# Side-chain swaps in a nanobody against a DUF1292 protein

The starting design is a 123-residue nanobody (VHH) modelled against an acidic DUF1292 domain-containing protein from Bacillota.

Target sequence: MKEDYGNDFVTIIDDEGNEFELELLDTIDYNGESYAAFLPTDMDEDDPDYGLILLNIVTDENGDELYESIDDDEKLEQVHQMFLTIFEAEADDEE

Starting design: QVQLVETGGGLVQAGGSLRLSCVASGGTVRLYNVGWFRQAPGKERDFVAGIRGLGSRTYYQDSVKGRFTISRDNAKNTVYLQMNSLKPEDTAVYYCKASDLGVYGSGGAEVVWGRGTLVTVSS

Folding the sequences together gives this model.
């Protein structure tokens, strides 16, 4: 059951050293690739830009996980729909 | 598409309480950011309180903090606004708003409004 979102936070550091705290919601594996869904922690939820931050999870040669942008708009939409399907299935399980 | 119906408005004396309900159909309310907004005559529609989708995080306009409480009952697919210590300046039409979880930065989240319920607070 997933009614306790808001308990997992990840710090992501960009190439310039800036830190961003995001709430991790879930991860998925699809066709040999891995993806994560996050929500921003310091944005107003009624902001029209508020929404899911969707990143590709890649593993470097040392086994460390890194997060990368999904630059292909069609892939981004596909990943978005996959996560929405998962979240909808979890809501049904709450009952 | 989710649809929203507000209930619970009415006439109440200052200092009194009301509970508003926003009943959702055609969608699962837990998956939406849901907010209450209010509009007094001649004024813009103002944010009152919100509850984040996929969680229990809540937000309040400063003027209602400590007096109003937003909550969600997933089993009834309903978001509530409990309004205590009501004041005449709380008089307004109250609207429920739901927005889906779109992609960050898209600007294209789908938004649904209810038809509103009138709250009148007499002195």
């Amino acid at each position: 059951m997933k009614e306790d979102y808001g308990n997992d936070f990840v710090t992501i550091i960009d190439d310039e050293g800036n830190e961003f705290e995001l709430e991790l919601l879930d991860t998925i594996d699809y066709n040999g690739e891995s993806y994560a869904a996050f929500l921003p922690t310091d944005m107003d939820e009624d902001d029209p830009d508020y929404g899911l931050i969707l990143l590709n999870i890649v593993t470097d040669e040392n086994g460390d996980e890194l997060y990368e942008s999904i630059d292909d708009d069609e892939k981004l939409e596909q990943v978005h729909q996959m996560f929405l399907t998962i979240f909808e299935a979890e809501a049904d399980d709450e009952e | 598409q989710v649809q929203l119906v507000e209930t619970g408005g009415g006439l109440v004396q200052a200092g009194g309480s009301l509970r508003l309900s926003c009943v959702a159909s055609g969608g699962t309310v837990r998956l939406y950011n849901v907010g209450w907004f209010r509009q007094a005559p001649g004024k813009e529609r103002d944010f009152v309180a919100g509850i984040r989708g996929l969680g229990s995080r809540t937000y309040y306009q400063d003027s209602v903090k400590g007096r109003f409480t937003i909550s969600r009952d997933n089993a009834k697919n309903t978001v509530y606004l409990q309004m205590n210590s009501l004041k005449p300046e709380d008089t307004a039409v109250y609207y429920c708003k739901a927005s889906d979880l779109g992609v960050y930065g898209s600007g294209g989240a789908e938004v649904v409004w209810g038809r509103g319920t009138l709250v009148t607070v007499s002195s």

Numbering runs sequentially along each chain and follows no antibody scheme. All structures and outcomes here are computed predictions, untested by experiment.

The binder's CDR3 lies along a target loop, with backbone hydrogen bonds from G102 and Y104 to target L52 and from G105 to target D49. In CDR1, R30 and L31 meet the helix carrying target F87 and A91. In CDR2, L54 also touches target F87, while R52 forms a salt bridge with target E23.

Each design adds swaps to the template, meaning the best design so far, and is compared with it. Swaps always refer to binder residues.

## 1. L54V/V103S

L54V/V103S is predicted to be severely damaging. In the template, binder L54 rests on target F87, and binder V103 on target L76 and H80. The variant has no reliable pose, but shortening one hydrophobic side chain and making the other polar plausibly weakens this packing.

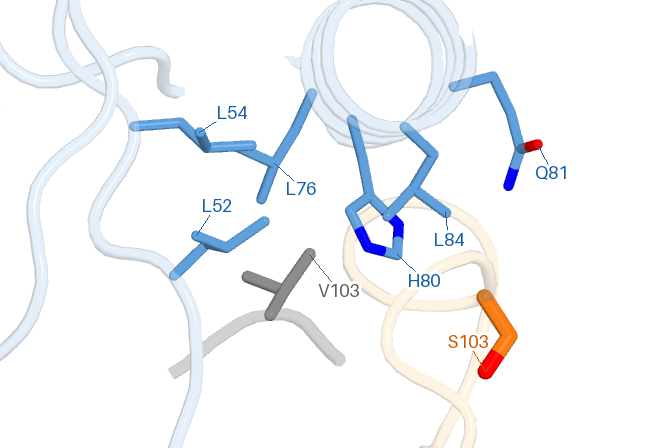
V103S is overlaid on the template's pose near target L76 and H80, with the old side chain gray, the new one orange and target residues blue. Here and below, any dashes link polar atoms that lie close in one sampled model; some don't hold up in repeat predictions, and the text doesn't count them.

## 2. R57N/Y104W

R57N/Y104W is inferior by the score. Binder R57 only grazes the target, whereas Y104 nestles among target P40, M43, G51 and I53. Tryptophan may be too bulky there, though the new contacts are uncertain.

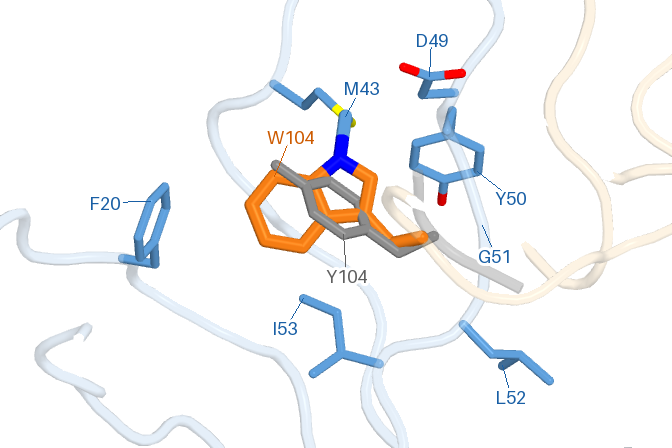
Y104W is shown beside target M43, G51 and I53.

## 3. R30K/Y104V

R30K/Y104V is predicted to be damaging. Lysine keeps the charge that binder R30 offers target E94, but has less reach, and valine cannot span the space of the Y104 ring. Without a dependable pose, either could be responsible.

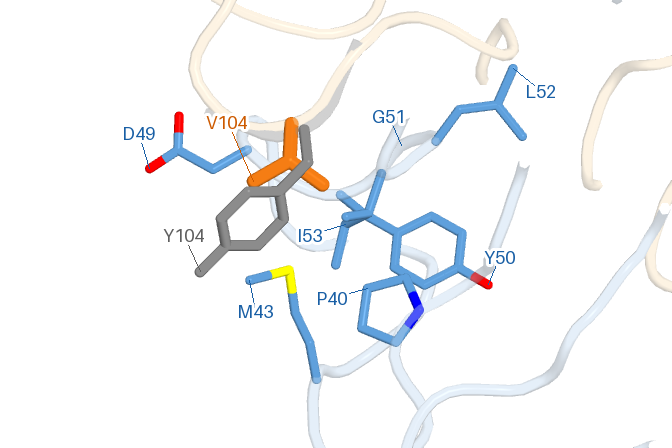
Y104V is shown with target P40, M43 and I53.

## 4. L54I/G102P

L54I/G102P is predicted to be advantageous and becomes the template. Binder I54 keeps the contact with target F87 and adds target L25. Binder P102 retains the backbone bond to target L52 and now touches target G51. Proline restricts the backbone, so it may steady CDR3.

The pose also shifts. Binder N33 gains a hydrogen bond to target E45 as binder Y59 loses its own, and binder R57 forms a salt bridge with target E23. Neither swap can be credited alone.

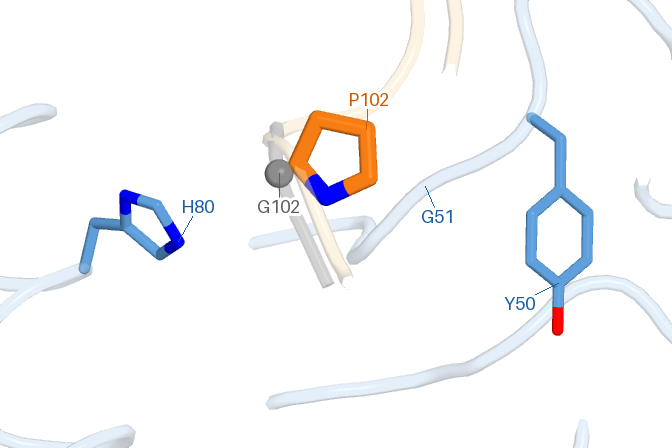
G102P is shown near target Y50, G51 and H80.

## 5. T28K/V103L

By the score, T28K/V103L is inferior. Binder T28 has no lasting contact, while V103 sits against target L76 and H80. The longer leucine might fit this template poorly, but no trustworthy pose emerges to explain the result.

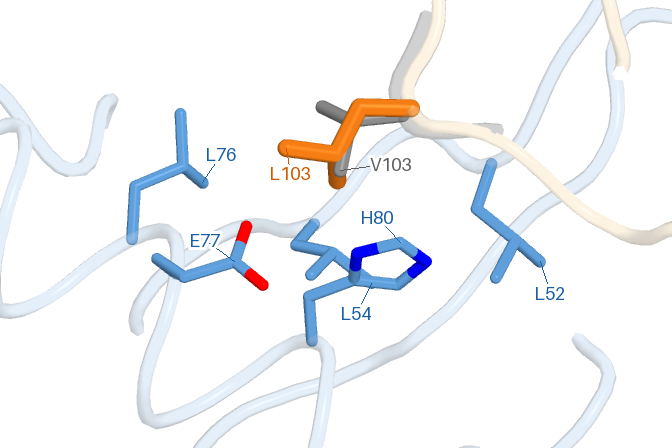
V103L is shown beside target L54, L76 and H80.

## 6. I54T/P102I

I54T/P102I is predicted to be strongly damaging. Threonine brings a hydroxyl to the position facing hydrophobic target L25 and F87, and isoleucine replaces the compact proline beside target G51. Both are plausible costs, although the variant cannot be placed reliably.

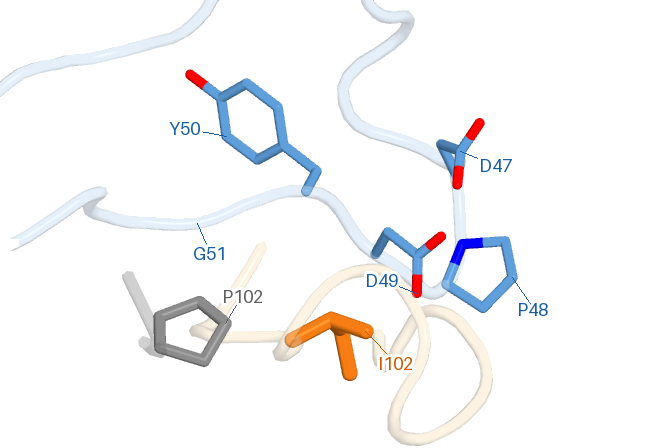
P102I is overlaid on the template's pose near target Y50 and G51.

## 7. I54L/Y104L

I54L/Y104L is far inferior by the score, and its pose is unresolved. Binder position 54 merely regains its starting residue, so suspicion leans toward the loss of the aromatic ring that lay against target M43, D49, G51 and I53.

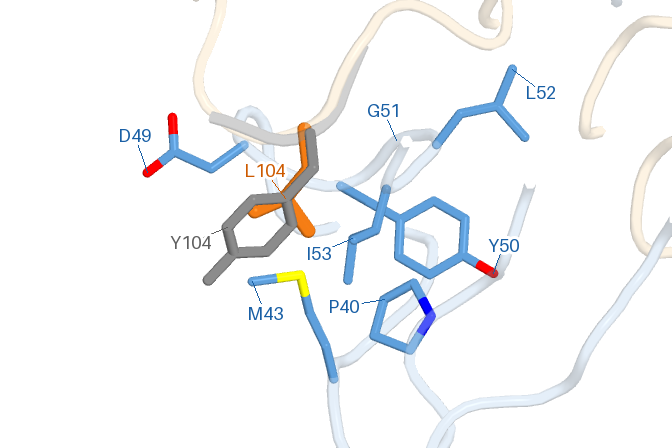
Y104L is shown among target M43, G51 and I53.

## 8. I54L/Y104P

I54L/Y104P is predicted to be highly damaging. The same reversion now comes with a proline, which lacks both the aromatic ring and a backbone NH. That could disrupt the pairing of binder position 104 with target L52, an inference from the old contacts alone.

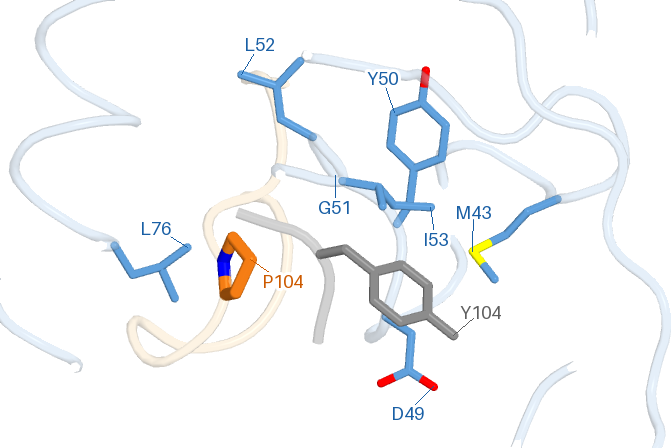
Y104P is overlaid on the template's pose beside target G51, L52 and I53.

## 9. Y104F/G105R

Y104F/G105R is inferior by the score. Phenylalanine keeps the ring but drops the hydroxyl, and arginine adds bulk where the binder's backbone bonds to target D49. Crowding may outweigh any attraction to this acidic loop, but the new geometry is unclear.

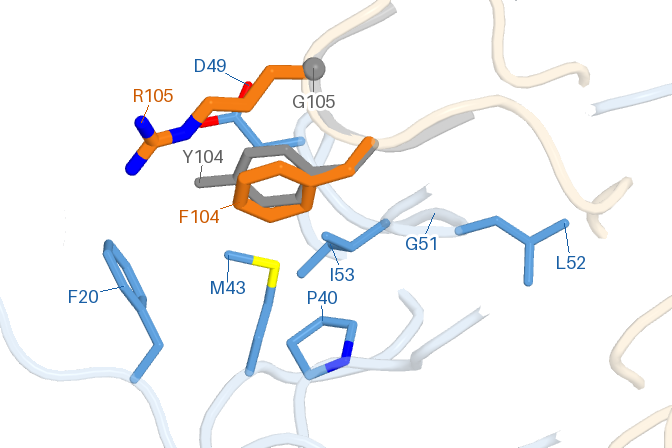
Y104F and G105R are shown with target M43, D49 and I53.

## 10. G55I/S99T

G55I/S99T is superior by the score, and both swaps are carried forward. Binder G55 had no stable contact, whereas I55 leans on target E23. Binder S99 brushed target E45, and T99 has no steady partner.

Elsewhere, binder T28 gains a hydrogen bond to target E88, and binder R30 one to the backbone of target F87. The bonds from binder N33 to target E45 and from binder R52 to target E23 disappear. This mixed exchange points to no single cause.

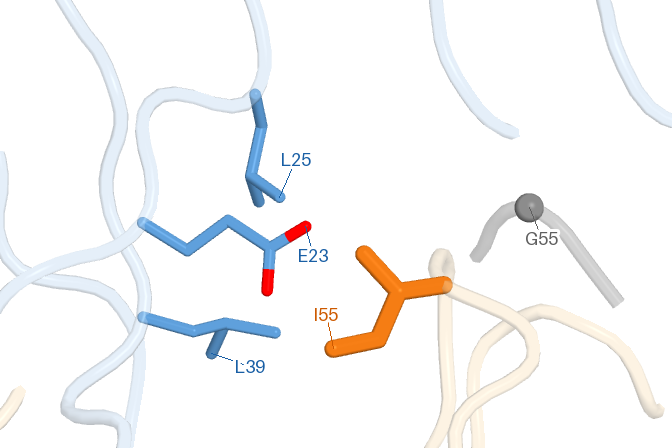
G55I is shown near target E23, L25 and L39.

## 11. K97N/G107V

K97N/G107V is predicted to be very damaging. Neutral asparagine cannot keep the salt bridge between binder K97 and target D46, and valine may strain the binder's loop near target P48. No firm pose is available to check either idea.

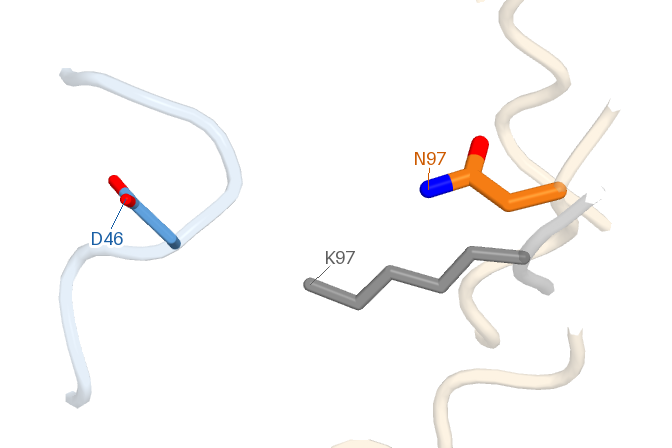
K97N is shown with target D46.

## 12. I55M/Y104S

By the score, I55M/Y104S is far inferior. Methionine replaces the isoleucine touching target E23, and serine is too small to cover target M43 and I53 as tyrosine did. Lost packing is a likely cost, though the new contacts are unknown.

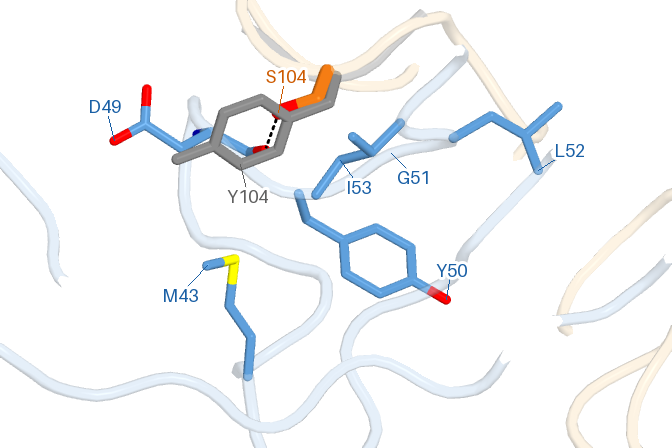
Y104S is shown beside target M43, G51 and I53.

## 13. N33D/D100T

N33D/D100T is predicted to be severely damaging. Binder N33 lies against target E45, so aspartate would put like charges together. Binder D100 has no steady target contact but might support the shape of CDR3. The pose is too uncertain to separate these possibilities.

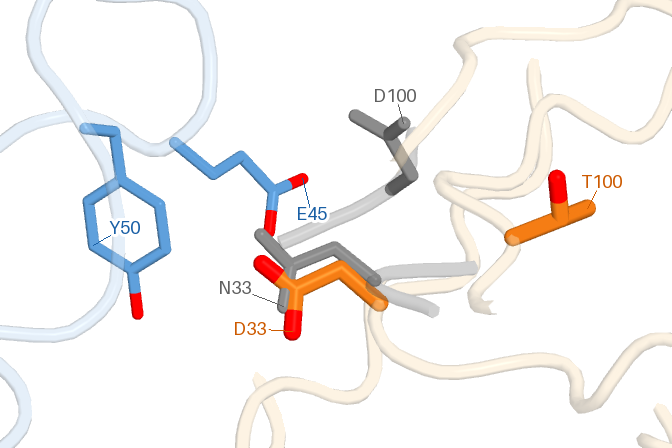
N33D and D100T are overlaid on the template's pose with target E45 and Y50.

## 14. T28Y/G105K

T28Y/G105K is far inferior by the score and yields no convincing pose. Tyrosine may break the hydrogen bond from binder T28 to target E88, while lysine may obstruct the close backbone approach to target D49.

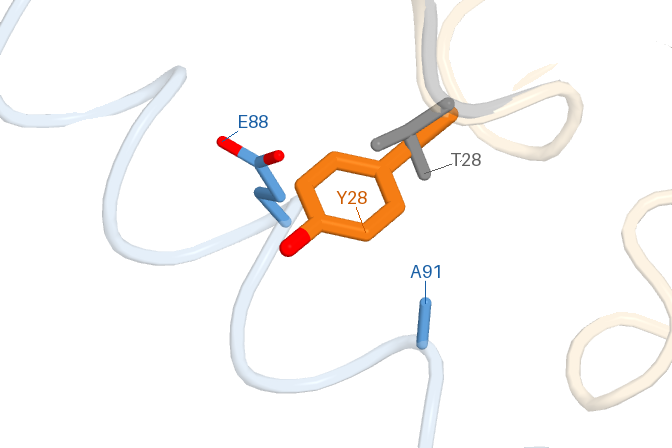
T28Y is overlaid on the template's pose near target E88 and A91.

## 15. L101I/G105H

L101I/G105H is predicted to be strongly damaging. Binder L101 fits against target Y50 and L52, and isoleucine branches closer to the backbone, which could spoil that fit. Histidine puts a ring in place of the glycine bonded to target D49. The resulting contacts cannot be assigned.

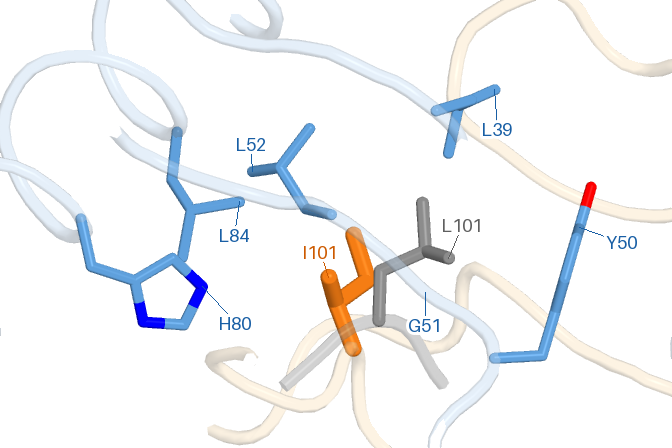
L101I is shown among target Y50, L52 and H80.

## 16. R30Y/I54M

R30Y/I54M is predicted to be advantageous and becomes the template. Binder R30 had salt bridges to target E90 and E94 and a hydrogen bond to the backbone of target F87. Tyrosine gives these up and lies against target F87 and A91. Binder M54 stays on target F87 but leaves target L25.

Binder N33 also gains hydrogen bonds to target E45 and Y50. Covering the helix's hydrophobic face may be worth more than exposed salt bridges, which compete with water, although neither swap is isolated.

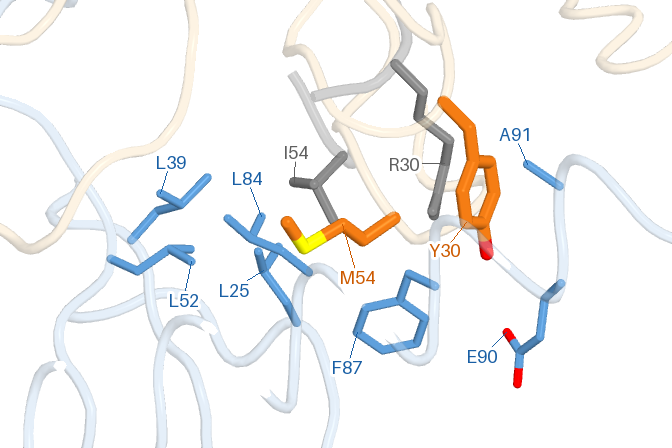
R30Y and I54M are shown with target L25, F87 and A91.

## 17. T28K/V103L

On this template, T28K/V103L is predicted to be tolerated, ranking about the same, and is not adopted. Binder K28 finds no steady partner. Binder L103 reaches target L54 as well as L76 and H80, but binder Y30 and L31 lose touch with target F87, perhaps offsetting the gain. The same pair is inferior in design 5, so its effect depends on the background.

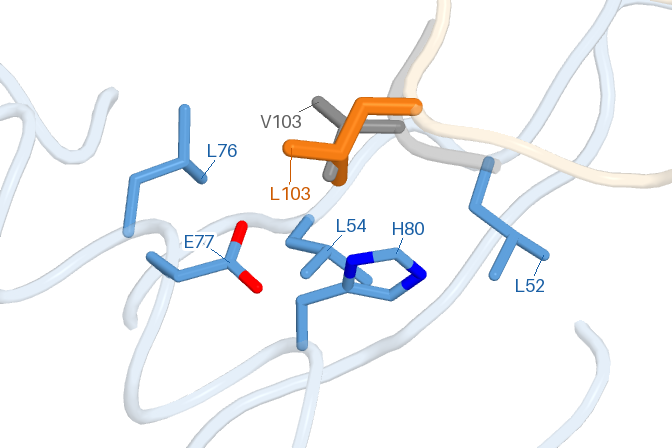
V103L is shown against target L54, L76 and H80.

## 18. Y104L/A109R

Y104L/A109R is far inferior by the score. Yet binder L104 keeps the tyrosine's partners, and R109 trades a backbone bond with target P48 for hydrogen bonds to the backbone of target E45, D47 and Y50. Losses appear farther away, including the salt bridge from binder R57 to target D8. The contacts do not readily explain so large a drop.

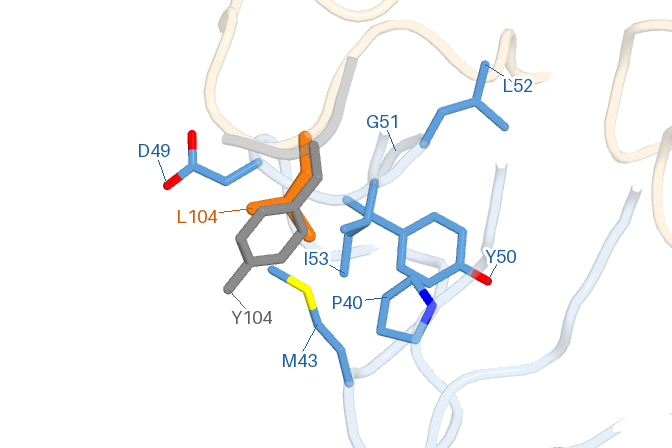
Y104L is shown with target P40, M43 and I53.

## 19. T28K/Y30R

T28K/Y30R is predicted to be highly damaging, with no settled pose. It removes the ring lying on target F87 and A91. Since T28K is tolerated alongside V103L in design 17, Y30R is the likelier cause, though two nearby positive charges may also interfere with each other.

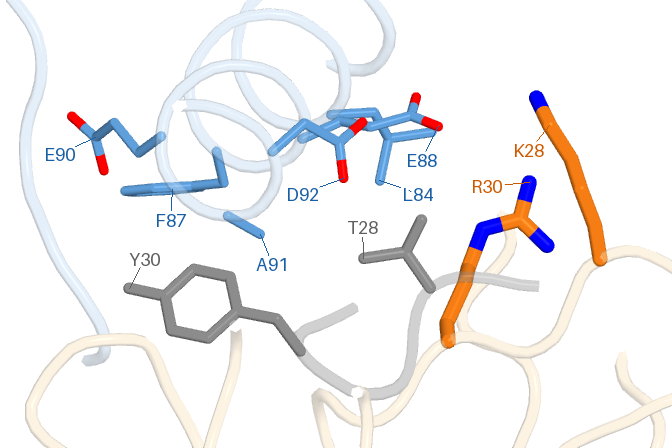
T28K and Y30R are overlaid on the template's pose near target F87, E88 and A91.

## The final design

Design 16 is the best overall and far superior to the start by the score. It carries R30Y/L54M/G55I/S99T/G102P, and its interface is predicted with moderate confidence.

Final sequence: QVQLVETGGGLVQAGGSLRLSCVASGGTVYLYNVGWFRQAPGKERDFVAGIRGMISRTYYQDSVKGRFTISRDNAKNTVYLQMNSLKPEDTAVYYCKATDLPVYGSGGAEVVWGRGTLVTVSS

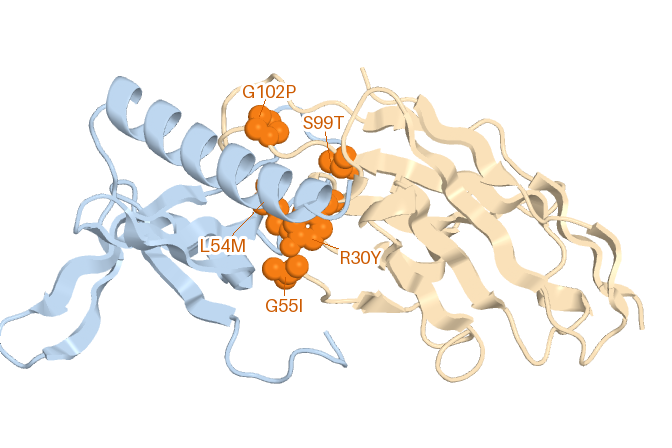
The whole final complex is shown with the target pale blue, the binder pale orange and the side chains that differ from the start as orange spheres.

## What this target wants from a binder

The predictions favor a CDR3 whose backbone pairs with target P48, D49 and L52. On the binder, that means proline at 102, hydrophobic side chains at 101 and 103, tyrosine at 104, and glycine at 105 and 107. Every design replacing Y104 or G105 is inferior, although each also carries a second swap.

Around target F87, A91 and L25, the models favor hydrophobic cover, supplied by binder Y30, L31, M54 and I55. The acidic patches suit positive or neutral polar partners: binder K97 for target D46, binder R52 and R57 for target E23, and binder N33 and T99 for target E45.

Because the swaps come in pairs, advice on single positions remains an inference. The predictions argue against small polar residues at binder positions 54 and 103, a negative charge facing target E45, and bulk in place of the CDR3 glycines at the interface. They also give no support to adding positive charge simply because the target is acidic.